Researcher: The target is a DinB-like domain-containing protein from Chloroflexota.

Target sequence: MNVADFVIQALTTVRISVAMTLDGLSPEQLTHRPGPESNPVGWLIWHMARMQDRGISAITGEEQLWISGGWHGRYHMDADPNDTGMGHDSTQVAAFAPPDADTLLEHYDAVFQSTRGYLSMRGRDDIDRVIGESAVGQRLLAIVNGNMQHIGQAGYVRGLNEGQIWHPR

Starting nanobody, numbered sequentially like the target: QVQLAESGGGLVQPGGSLRLSCSASGGWLTIIIIGWYRQAPGKQRELVASIDVLENNKTNYADSVKGRFTISRDNVEKRVYLEMNNLKPEDTAVYYCNAKTYDGEYWGQGTQVTVSS

Predicted structure:
């Protein structure tokens, strides 16, 4: 198994976990914050999609799906390629209102399919290429690490909101 | 848990059409493959058509139904459909909705399709 194939498998497990974490959640549950400064499930999944999209765009040179796929319109948000949720304060997190779990999954899946397309073709021989201060492989590792952290946070938040232990099955 | 319910079966003459519907309750987003199987009397259950959600909704059809049957999925209504055209007596079977998730496989109760004069 080469590095690109390993990253595909890691991100496939993330994509599956996103689906499990979102399943059955209403729009209200997606935005429910267990504490006043907490990031809710919906924001966490959106943030994952945005960070991966921007990270892969920087690797490939292609426009972010946020813009080219019209996803910002589905969320009723500005077409801002720099808004990934990074640096959002509590007011911005509270204002985030994804339409539903299906849209969140469709969005993450589109980013996942685009990432897999890159990795299965161009990405197989691209791992050691340097962009600015880091290699493509280091950037892919950062994407995997960030997504696994945030999906773990989302599952934990779901458990808090439901008053019981929750984890993907 | 995914719970599946089929509808739309019935009696139809050769050359006719039917549209099967399968609704899913619980677990819709966890489905990685969804589709239709059928079982004629005295025969093994066989795949008719499927959608591979993880593989960008790639469709697959049994050779015996290609060009006559069309599978589709509706995320809003959480349903999968089988449009069956130019039906033949050999299409007579109980049709089952099937969903695969990463931790299980789920079946509907089945709906009878009978194609006869």
């Amino acid at each position: 198994m080469n590095v690109a194939d390993f990253v595909i498998q890691a991100l496939t497990t993330v994509r599956i976990s996103v689906a499990m974490t979102l399943d059955g959640l209403s729009p209200e549950q997606l935005t429910h914050r267990p504490g006043p400064e907490s990031n809710p499930v919906g924001w966490l999944i959106w943030h994952m999609a945005r960070m991966q999209d921007r990270g892969i765009s920087a690797i490939t040179g292609e426009e972010q799906l946020w813009i080219s796929g019209g996803w910002h319109g589905r969320y009723h948000m500005d077409a801002d390629p720099n808004d990934t949720g990074m640096g959002h304060d509590s007011t911005q997190v509270a204002a985030f209102a994804p339409p539903d779990a299906d849209t969140l999954l469709e969005h993450y899946d589109a980013v996942f399919q685009s990432t897999r397309g890159y990795l299965s073709m161009r990405g197989r021989d691209d791992i050691d290429r340097v962009i600015g201060e880091s290699a493509v492989g280091q950037r892919l590792l950062a994407i995997v690490n960030g997504n696994m952290q945030h999906i773990g946070q989302a599952g934990y938040v779901r458990g808090l909101n439901e008053g019981q232990i929750w984890h993907p099955r | 848990q995914v719970q599946l319910a089929e509808s739309g079966g019935g009696l139809v003459q050769p050359g006719g059409s039917l549209r099967l519907s399968c609704s899913a309750s619980g677990g819709w987003l966890t489905i990685i493959i969804i589709g239709w199987y059928r079982q004629a009397p005295g025969k093994q259950r066989e795949l008719v058509a499927s959608i591979d959600v993880l593989e960008n909704n790639k469709t697959n059809y049994a050779d015996s139904v290609k060009g006559r049957f069309t599978i589709s999925r509706d995320n809003v209504e959480k349903r999968v459909y089988l449009e069956m055209n130019n039906l033949k007596p050999e299409d007579t079977a109980v049709y089952y909705c099937n969903a695969k998730t990463y931790d299980g496989e789920y079946w509907g109760q089945g709906t009878q399709v009978t194609v006869s004069s």

Modeller: All structures and binding effects here are computed, with no binder made or tested.

Researcher: What do the mutations L29Y and V53K do?

Modeller: Predicted binding is much weaker. In the starting design, our reference, CDR1's Leu29 rests against target Leu22, Asp23, Ala101, Asp102 and Leu105, while CDR2's Val53 grazes Arg15 and Gln113. The variant has no reliable placement. Tyrosine may be too bulky, or lysine repelled by Arg15.

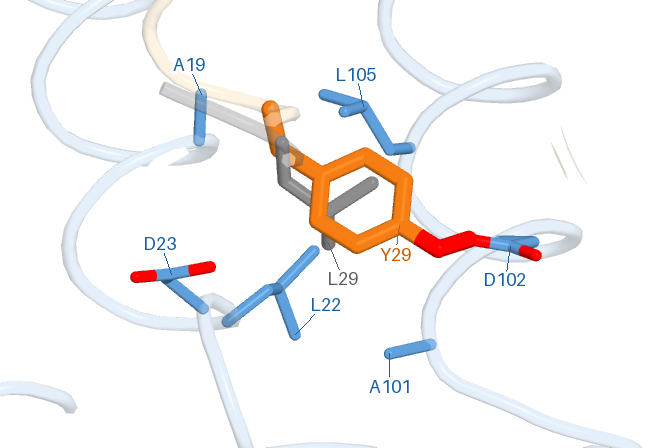
L29Y near target Leu22, Asp23 and Leu105, with the old side chain gray, the new one orange and target residues blue. Throughout, dashed lines are the polar contacts of just the one model drawn; the text goes by what most predictions agree on, which may be fewer bonds.

Researcher: What about G26L with L54Y?

Modeller: That is a far poorer predicted binder, with no dependable pose. Gly26 has no lasting target contact, but may give CDR1 flexibility. Leu54 lies against target Arg15 and Ile16, its backbone hydrogen-bonding to Gln113 and Arg116, and a ring might not fit there.

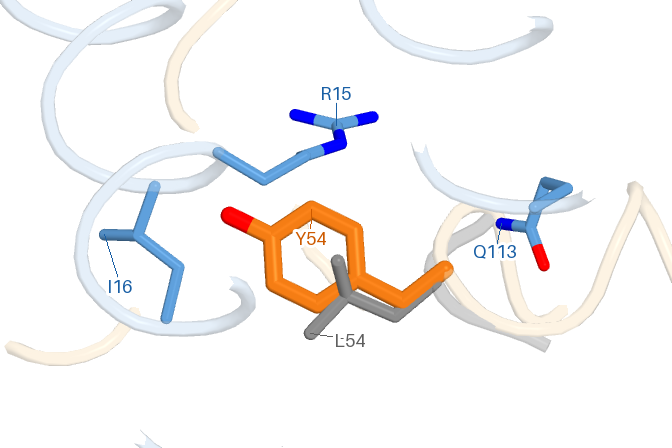
L54Y, overlaid on the reference pose, near target Arg15, Ile16 and Gln113.

Researcher: And L29V, L54S and N56D?

Modeller: They are predicted to be very harmful, leaving the placement uncertain. Shrinking both leucines plausibly removes nonpolar contact in both loops, while Asn56, which leans on target Gln113, becomes charged.

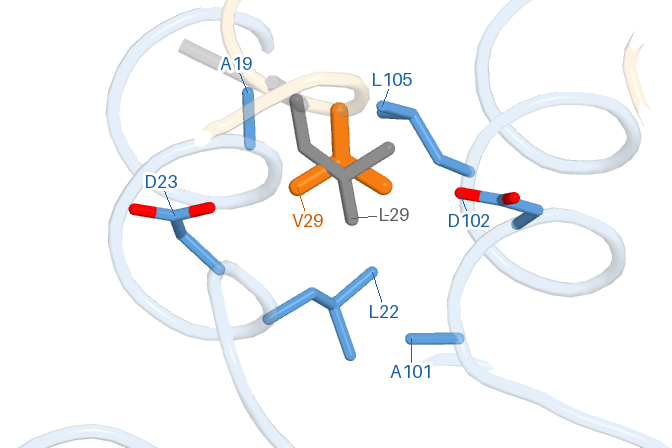
L29V near target Leu22, Ala101 and Leu105.

Researcher: How do T30V and L54I fare?

Modeller: Predicted binding is stronger, and this becomes the reference. Thr30 touches target Met20 and Asp23; valine, with a methyl replacing the hydroxyl, adds nonpolar Ala19. Ile54 keeps Arg15 and the backbone bond to Gln113, trading Ile16 and the Arg116 bond for Phe112.

The binder's Asn56 gains a backbone bond to Gln113, while Trp28 and Leu29 lose theirs to Asp23, and Leu29 stops packing there. Better nonpolar fit may outweigh those losses, though neither mutation is isolated.

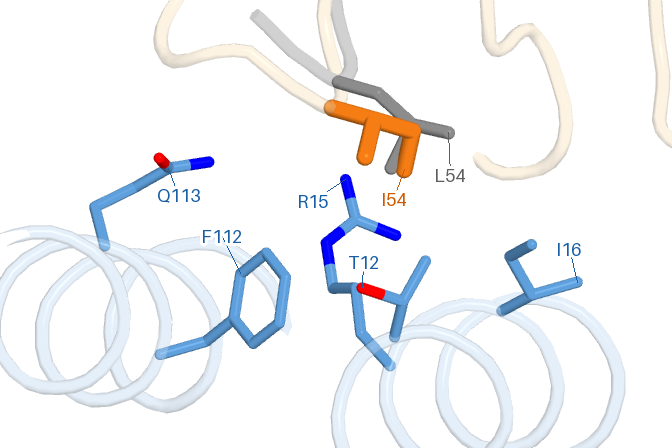
L54I near target Arg15, Ile16, Phe112 and Gln113.

Researcher: What happens with G27R and D103F?

Modeller: The pair is predicted to be helpful and joins the reference. Gly27 only brushes target Asp23, whereas arginine lies against it, forms a salt bridge and hydrogen-bonds to Arg169's backbone. In CDR3, Phe103 keeps aspartate's contact with Arg169 and adds Met20, a natural partner for an aromatic ring. Either could offset a lost salt bridge between binder Lys78 and target Asp102.

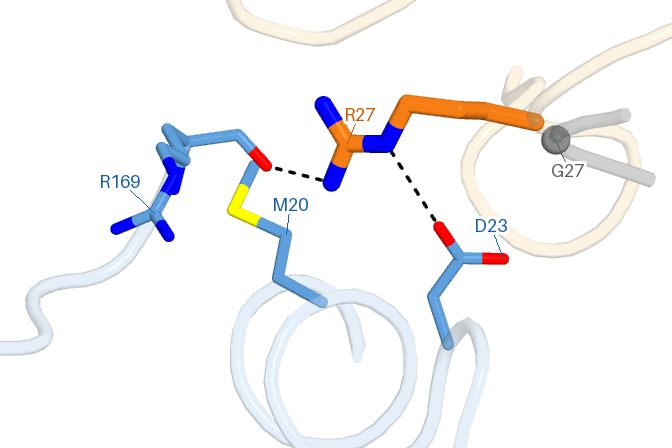
G27R near target Met20, Asp23 and Arg169.

Researcher: Suppose we take R27Q, N56R and Y102V?

Modeller: Predicted binding is far weaker, and no clear pose emerges. Glutamine cannot make the salt bridge to target Asp23, arginine puts a long, charged chain beside Gln113, and valine has less reach than Tyr102, which covers Ile16 and Met20.

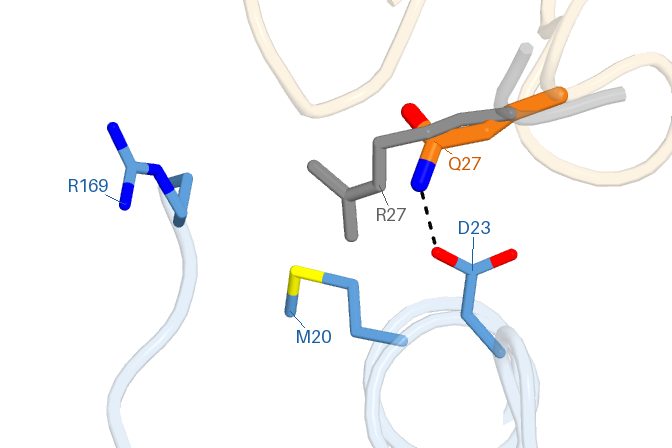
R27Q near target Met20, Asp23 and Arg169.

Researcher: What of V30T and E55D?

Modeller: This is a much poorer predicted binder, without a trustworthy placement. Threonine returns a hydroxyl to the spot beside target Ala19 and Met20. Aspartate keeps the charge that pairs Glu55 with Arg116, on a shorter chain. The contacts don't explain so large a drop.

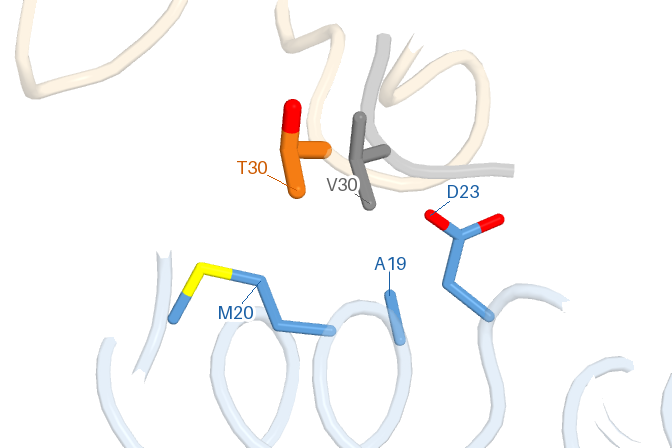
V30T near target Ala19, Met20 and Asp23.

Researcher: And R27V, E55R and F103D?

Modeller: The combination is predicted to be severely harmful, and its pose is unresolved. It removes the charges pairing with target Asp23 and Arg116, along with the ring against Met20. Arg55 would also probably repel Arg116.

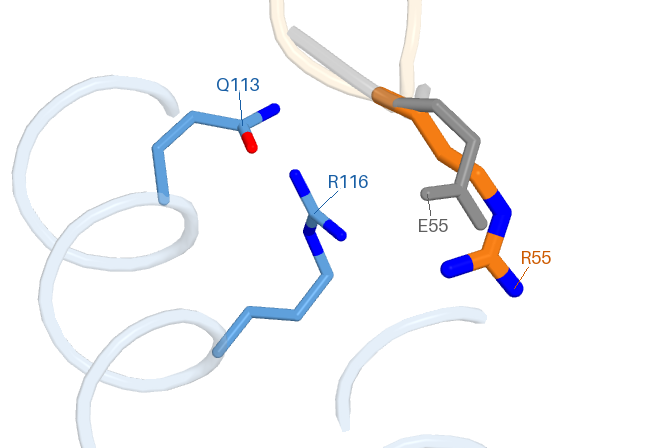
E55R, overlaid on the reference pose, near target Gln113 and Arg116.

Researcher: How about L29I, I54Y and N56M?

Modeller: Predicted binding is much weaker, with no settled pose. Isoleucine branches earlier than Leu29, which may spoil the fit against target Leu22, Asp102 and Leu105. Tyrosine could crowd Arg15 and Phe112, and methionine removes the polar amide beside Gln113.

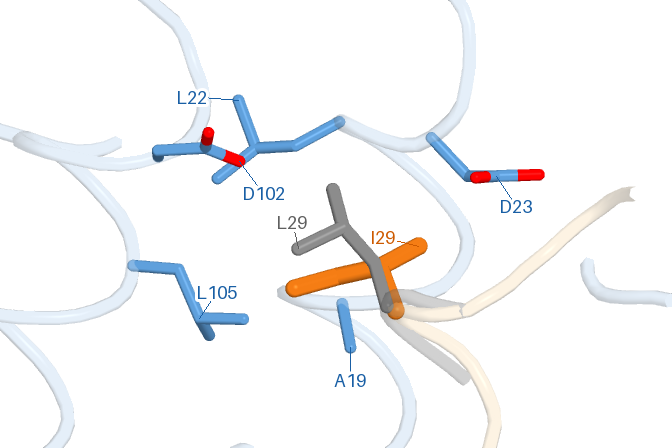
L29I, overlaid on the reference pose, near target Leu22, Asp102 and Leu105.

Researcher: What follows from R27G, V30S and Y102K?

Modeller: A far poorer predicted binder. Gly27 makes a backbone hydrogen bond to target Asp23, but the salt bridge and the Arg169 bond disappear. Ser30 only skims Ala19, Met20 and Asp23, where valine sits snugly. Lys102 still touches Ile16 and Met20 as tyrosine does, so the CDR1 losses look the likelier cause.

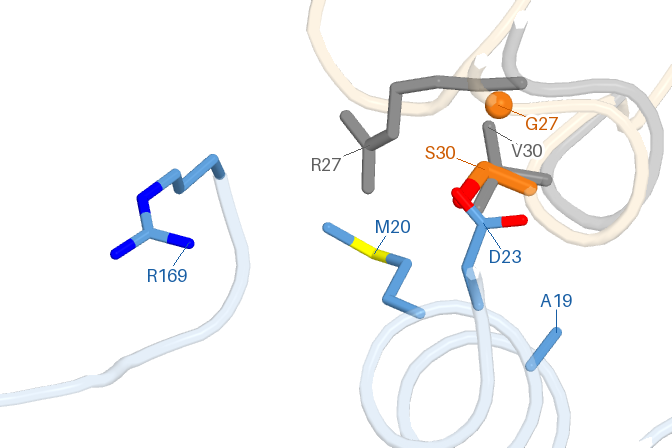
V30S and R27G near target Ala19, Met20, Asp23 and Arg169.

Researcher: What about L29V and N56D as a pair?

Modeller: They are predicted to be very harmful, and the placement is unreliable. Valine may fall short of target Leu22 and Leu105, or a charge may sit badly beside Gln113. Both appear in step three, so that loss need not depend on its serine at binder position 54.

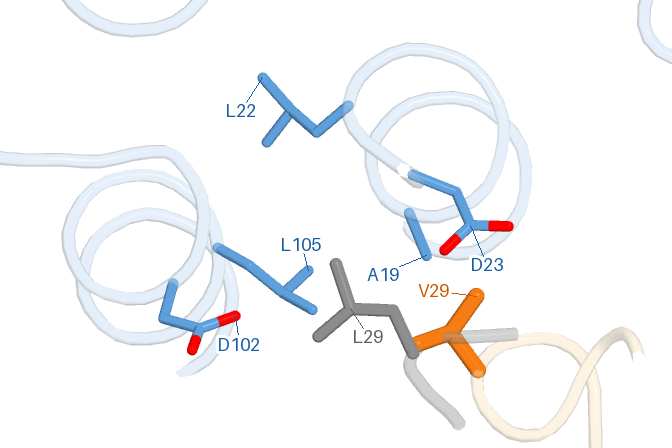
L29V near target Leu22, Asp102 and Leu105.

Researcher: And R27G with I54L?

Modeller: Predicted binding is weaker. Glycine retains only a glancing contact with target Asp23, losing the salt bridge and the Arg169 bond. Leu54 recovers Ile16 and the backbone bond to Arg116 but gives up Phe112. This suggests that Arg27, Ile54 or both contribute to the earlier gains.

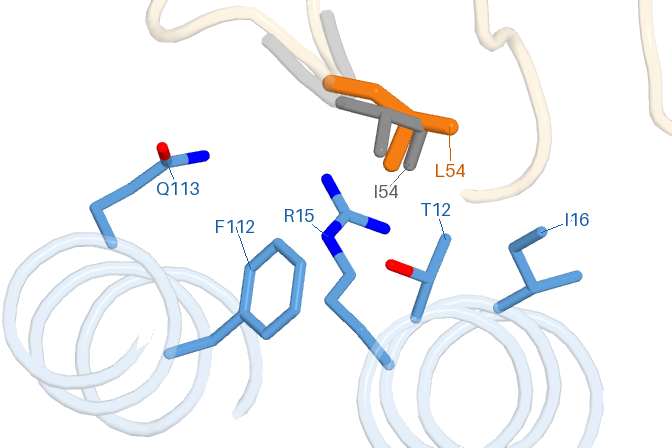
I54L near target Arg15, Ile16, Phe112 and Gln113.

Researcher: How do V30I, V53A and E55M compare?

Modeller: They give a much poorer predicted binder whose position is uncertain. Methionine cannot form Glu55's salt bridge with target Arg116. Isoleucine may overfill the space by Ala19 and Met20, and although Val53 hardly meets the target, trimming it could reshape CDR2.

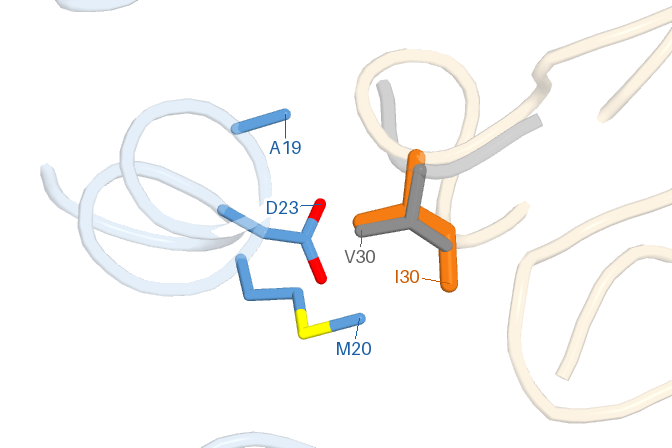
V30I near target Ala19, Met20 and Asp23.

Researcher: What do L29P and I32S do?

Modeller: Predicted binding is far weaker, with no credible pose. Proline restricts the backbone and lacks leucine's reach toward target Leu22 and Leu105. Ile32 only grazes Ile16, but might support CDR1 in a way serine cannot.

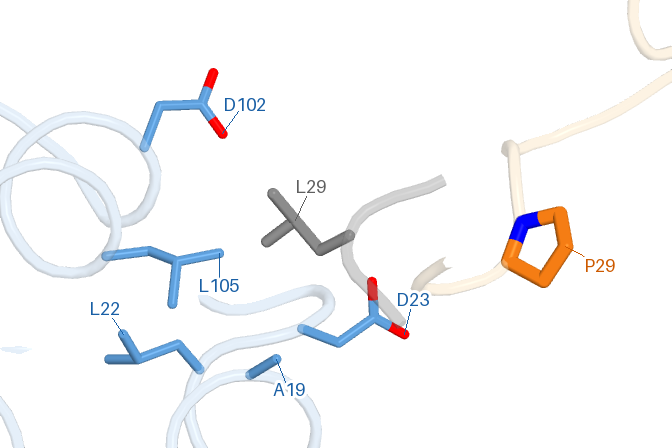
L29P, overlaid on the reference pose, near target Leu22, Asp102 and Leu105.

Researcher: And N56T with F103V?

Modeller: These are predicted to be very harmful, leaving the complex poorly defined. Both introduce short, branched side chains. Threonine may not lie against target Gln113 as asparagine does, and valine may not span Met20 and Arg169 like the ring.

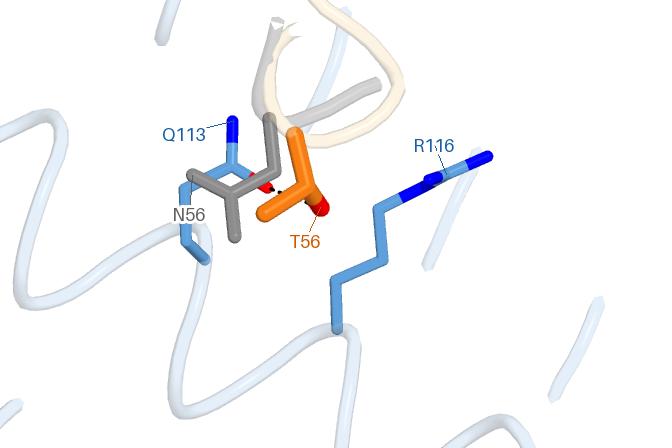
N56T near target Gln113 and Arg116.

Researcher: What happens with E55D, T101L and Y102K?

Modeller: This is a better predicted binder and becomes the reference. Asp55 preserves glutamate's packing and salt bridge with target Arg116. Binder position 101 has no consistent target contact before or after. Lys102 keeps Ile16 but loses Met20, and the binder's Ile54 gains Ile16.

These small shifts don't clearly explain the gain. Still, E55D and Y102K are tolerated here, which casts more suspicion on V30T in step seven and the CDR1 mutations in step ten.

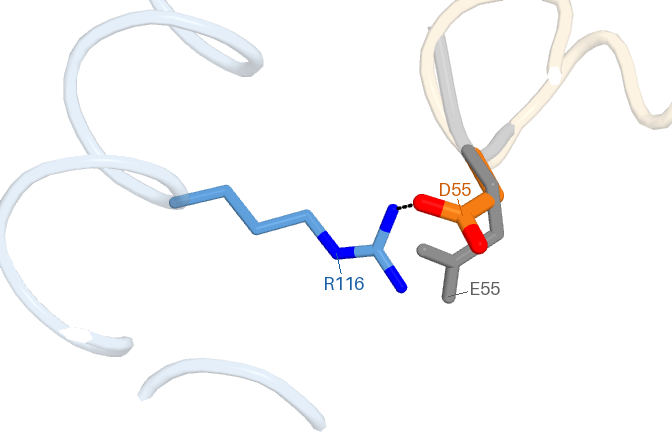
E55D beside target Arg116.

Researcher: What about V53Y, I54Y and N56T?

Modeller: Predicted binding is much weaker, and the pose is in doubt. Adjacent tyrosines may crowd the surface where Ile54 meets target Arg15, Ile16 and Phe112. Threonine could also disturb Asn56's packing and backbone bond with Gln113.

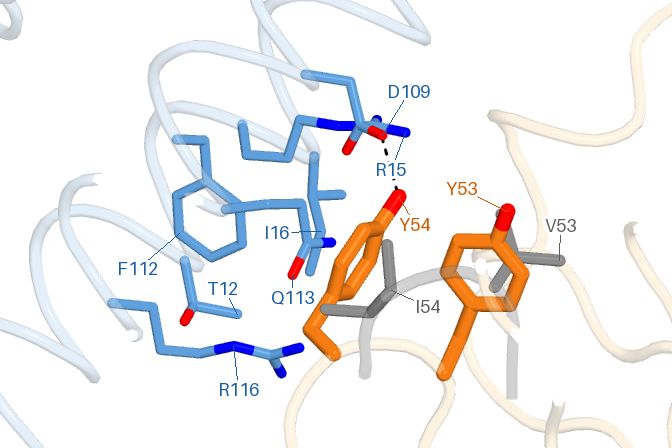
I54Y and V53Y near target Arg15, Ile16, Phe112 and Gln113.

Researcher: And I32Y, N56V and F103M?

Modeller: The result is a far poorer predicted binder, with no dependable placement. Tyrosine adds bulk near target Ile16, valine replaces the amide beside Gln113, and flexible methionine replaces the flat ring against Met20 and Arg169. Any of them could be responsible.

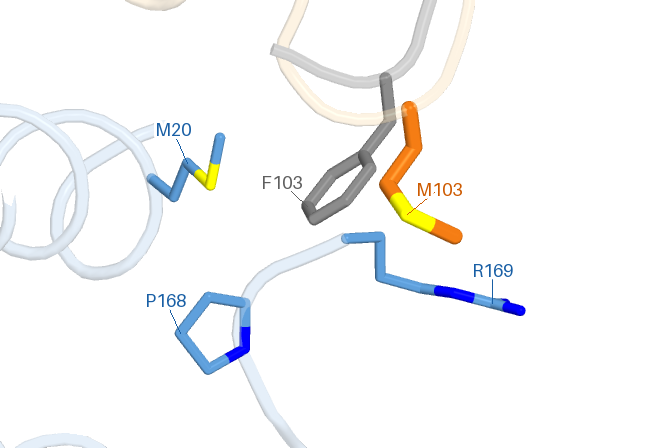
F103M near target Met20, Pro168 and Arg169.

Researcher: Which design comes out best, and what does this target want?

Modeller: The best carries G27R, T30V, L54I, E55D, T101L, Y102K and D103F. Its predicted binding is far stronger than the starting design's, with moderate confidence in the interface.

Its sequence: QVQLAESGGGLVQPGGSLRLSCSASGRWLVIIIIGWYRQAPGKQRELVASIDVIDNNKTNYADSVKGRFTISRDNVEKRVYLEMNNLKPEDTAVYYCNAKLKFGEYWGQGTQVTVSS

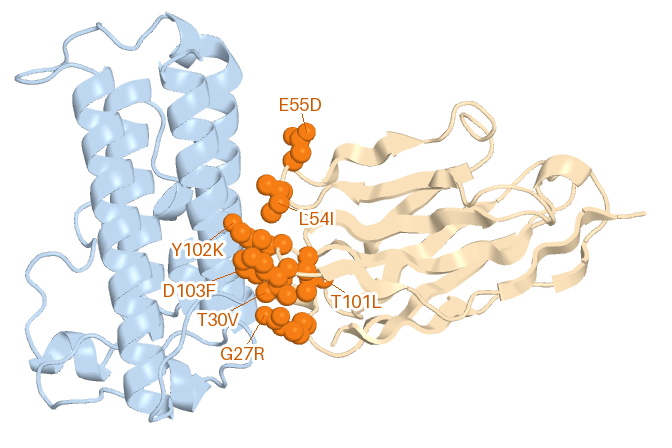
The final complex, with the target pale blue, the binder pale orange and side chains differing from the start as orange spheres.

Modeller: The predictions favor closely fitted nonpolar side chains on the target's helices: Leu29 against Asp102 and Leu105, Val30 against Ala19 and Met20, and Ile54 against Arg15, Ile16 and Phe112. They also favor complementary charges, with binder Arg27 at target Asp23 and an acid at binder position 55 facing Arg116.

The binder's Asn56 holds target Gln113, and framework Asn75 hydrogen-bonds to Glu106. In CDR3, a ring at 103 suits target Met20 and Arg169, while lysine or tyrosine at 102 can cover Ile16.

The predictions argue against replacing binder Leu29 or Asn56, putting tyrosine at 54 or a polar residue at 30, and removing either salt bridge. Because every step combines mutations, each preference remains an inference.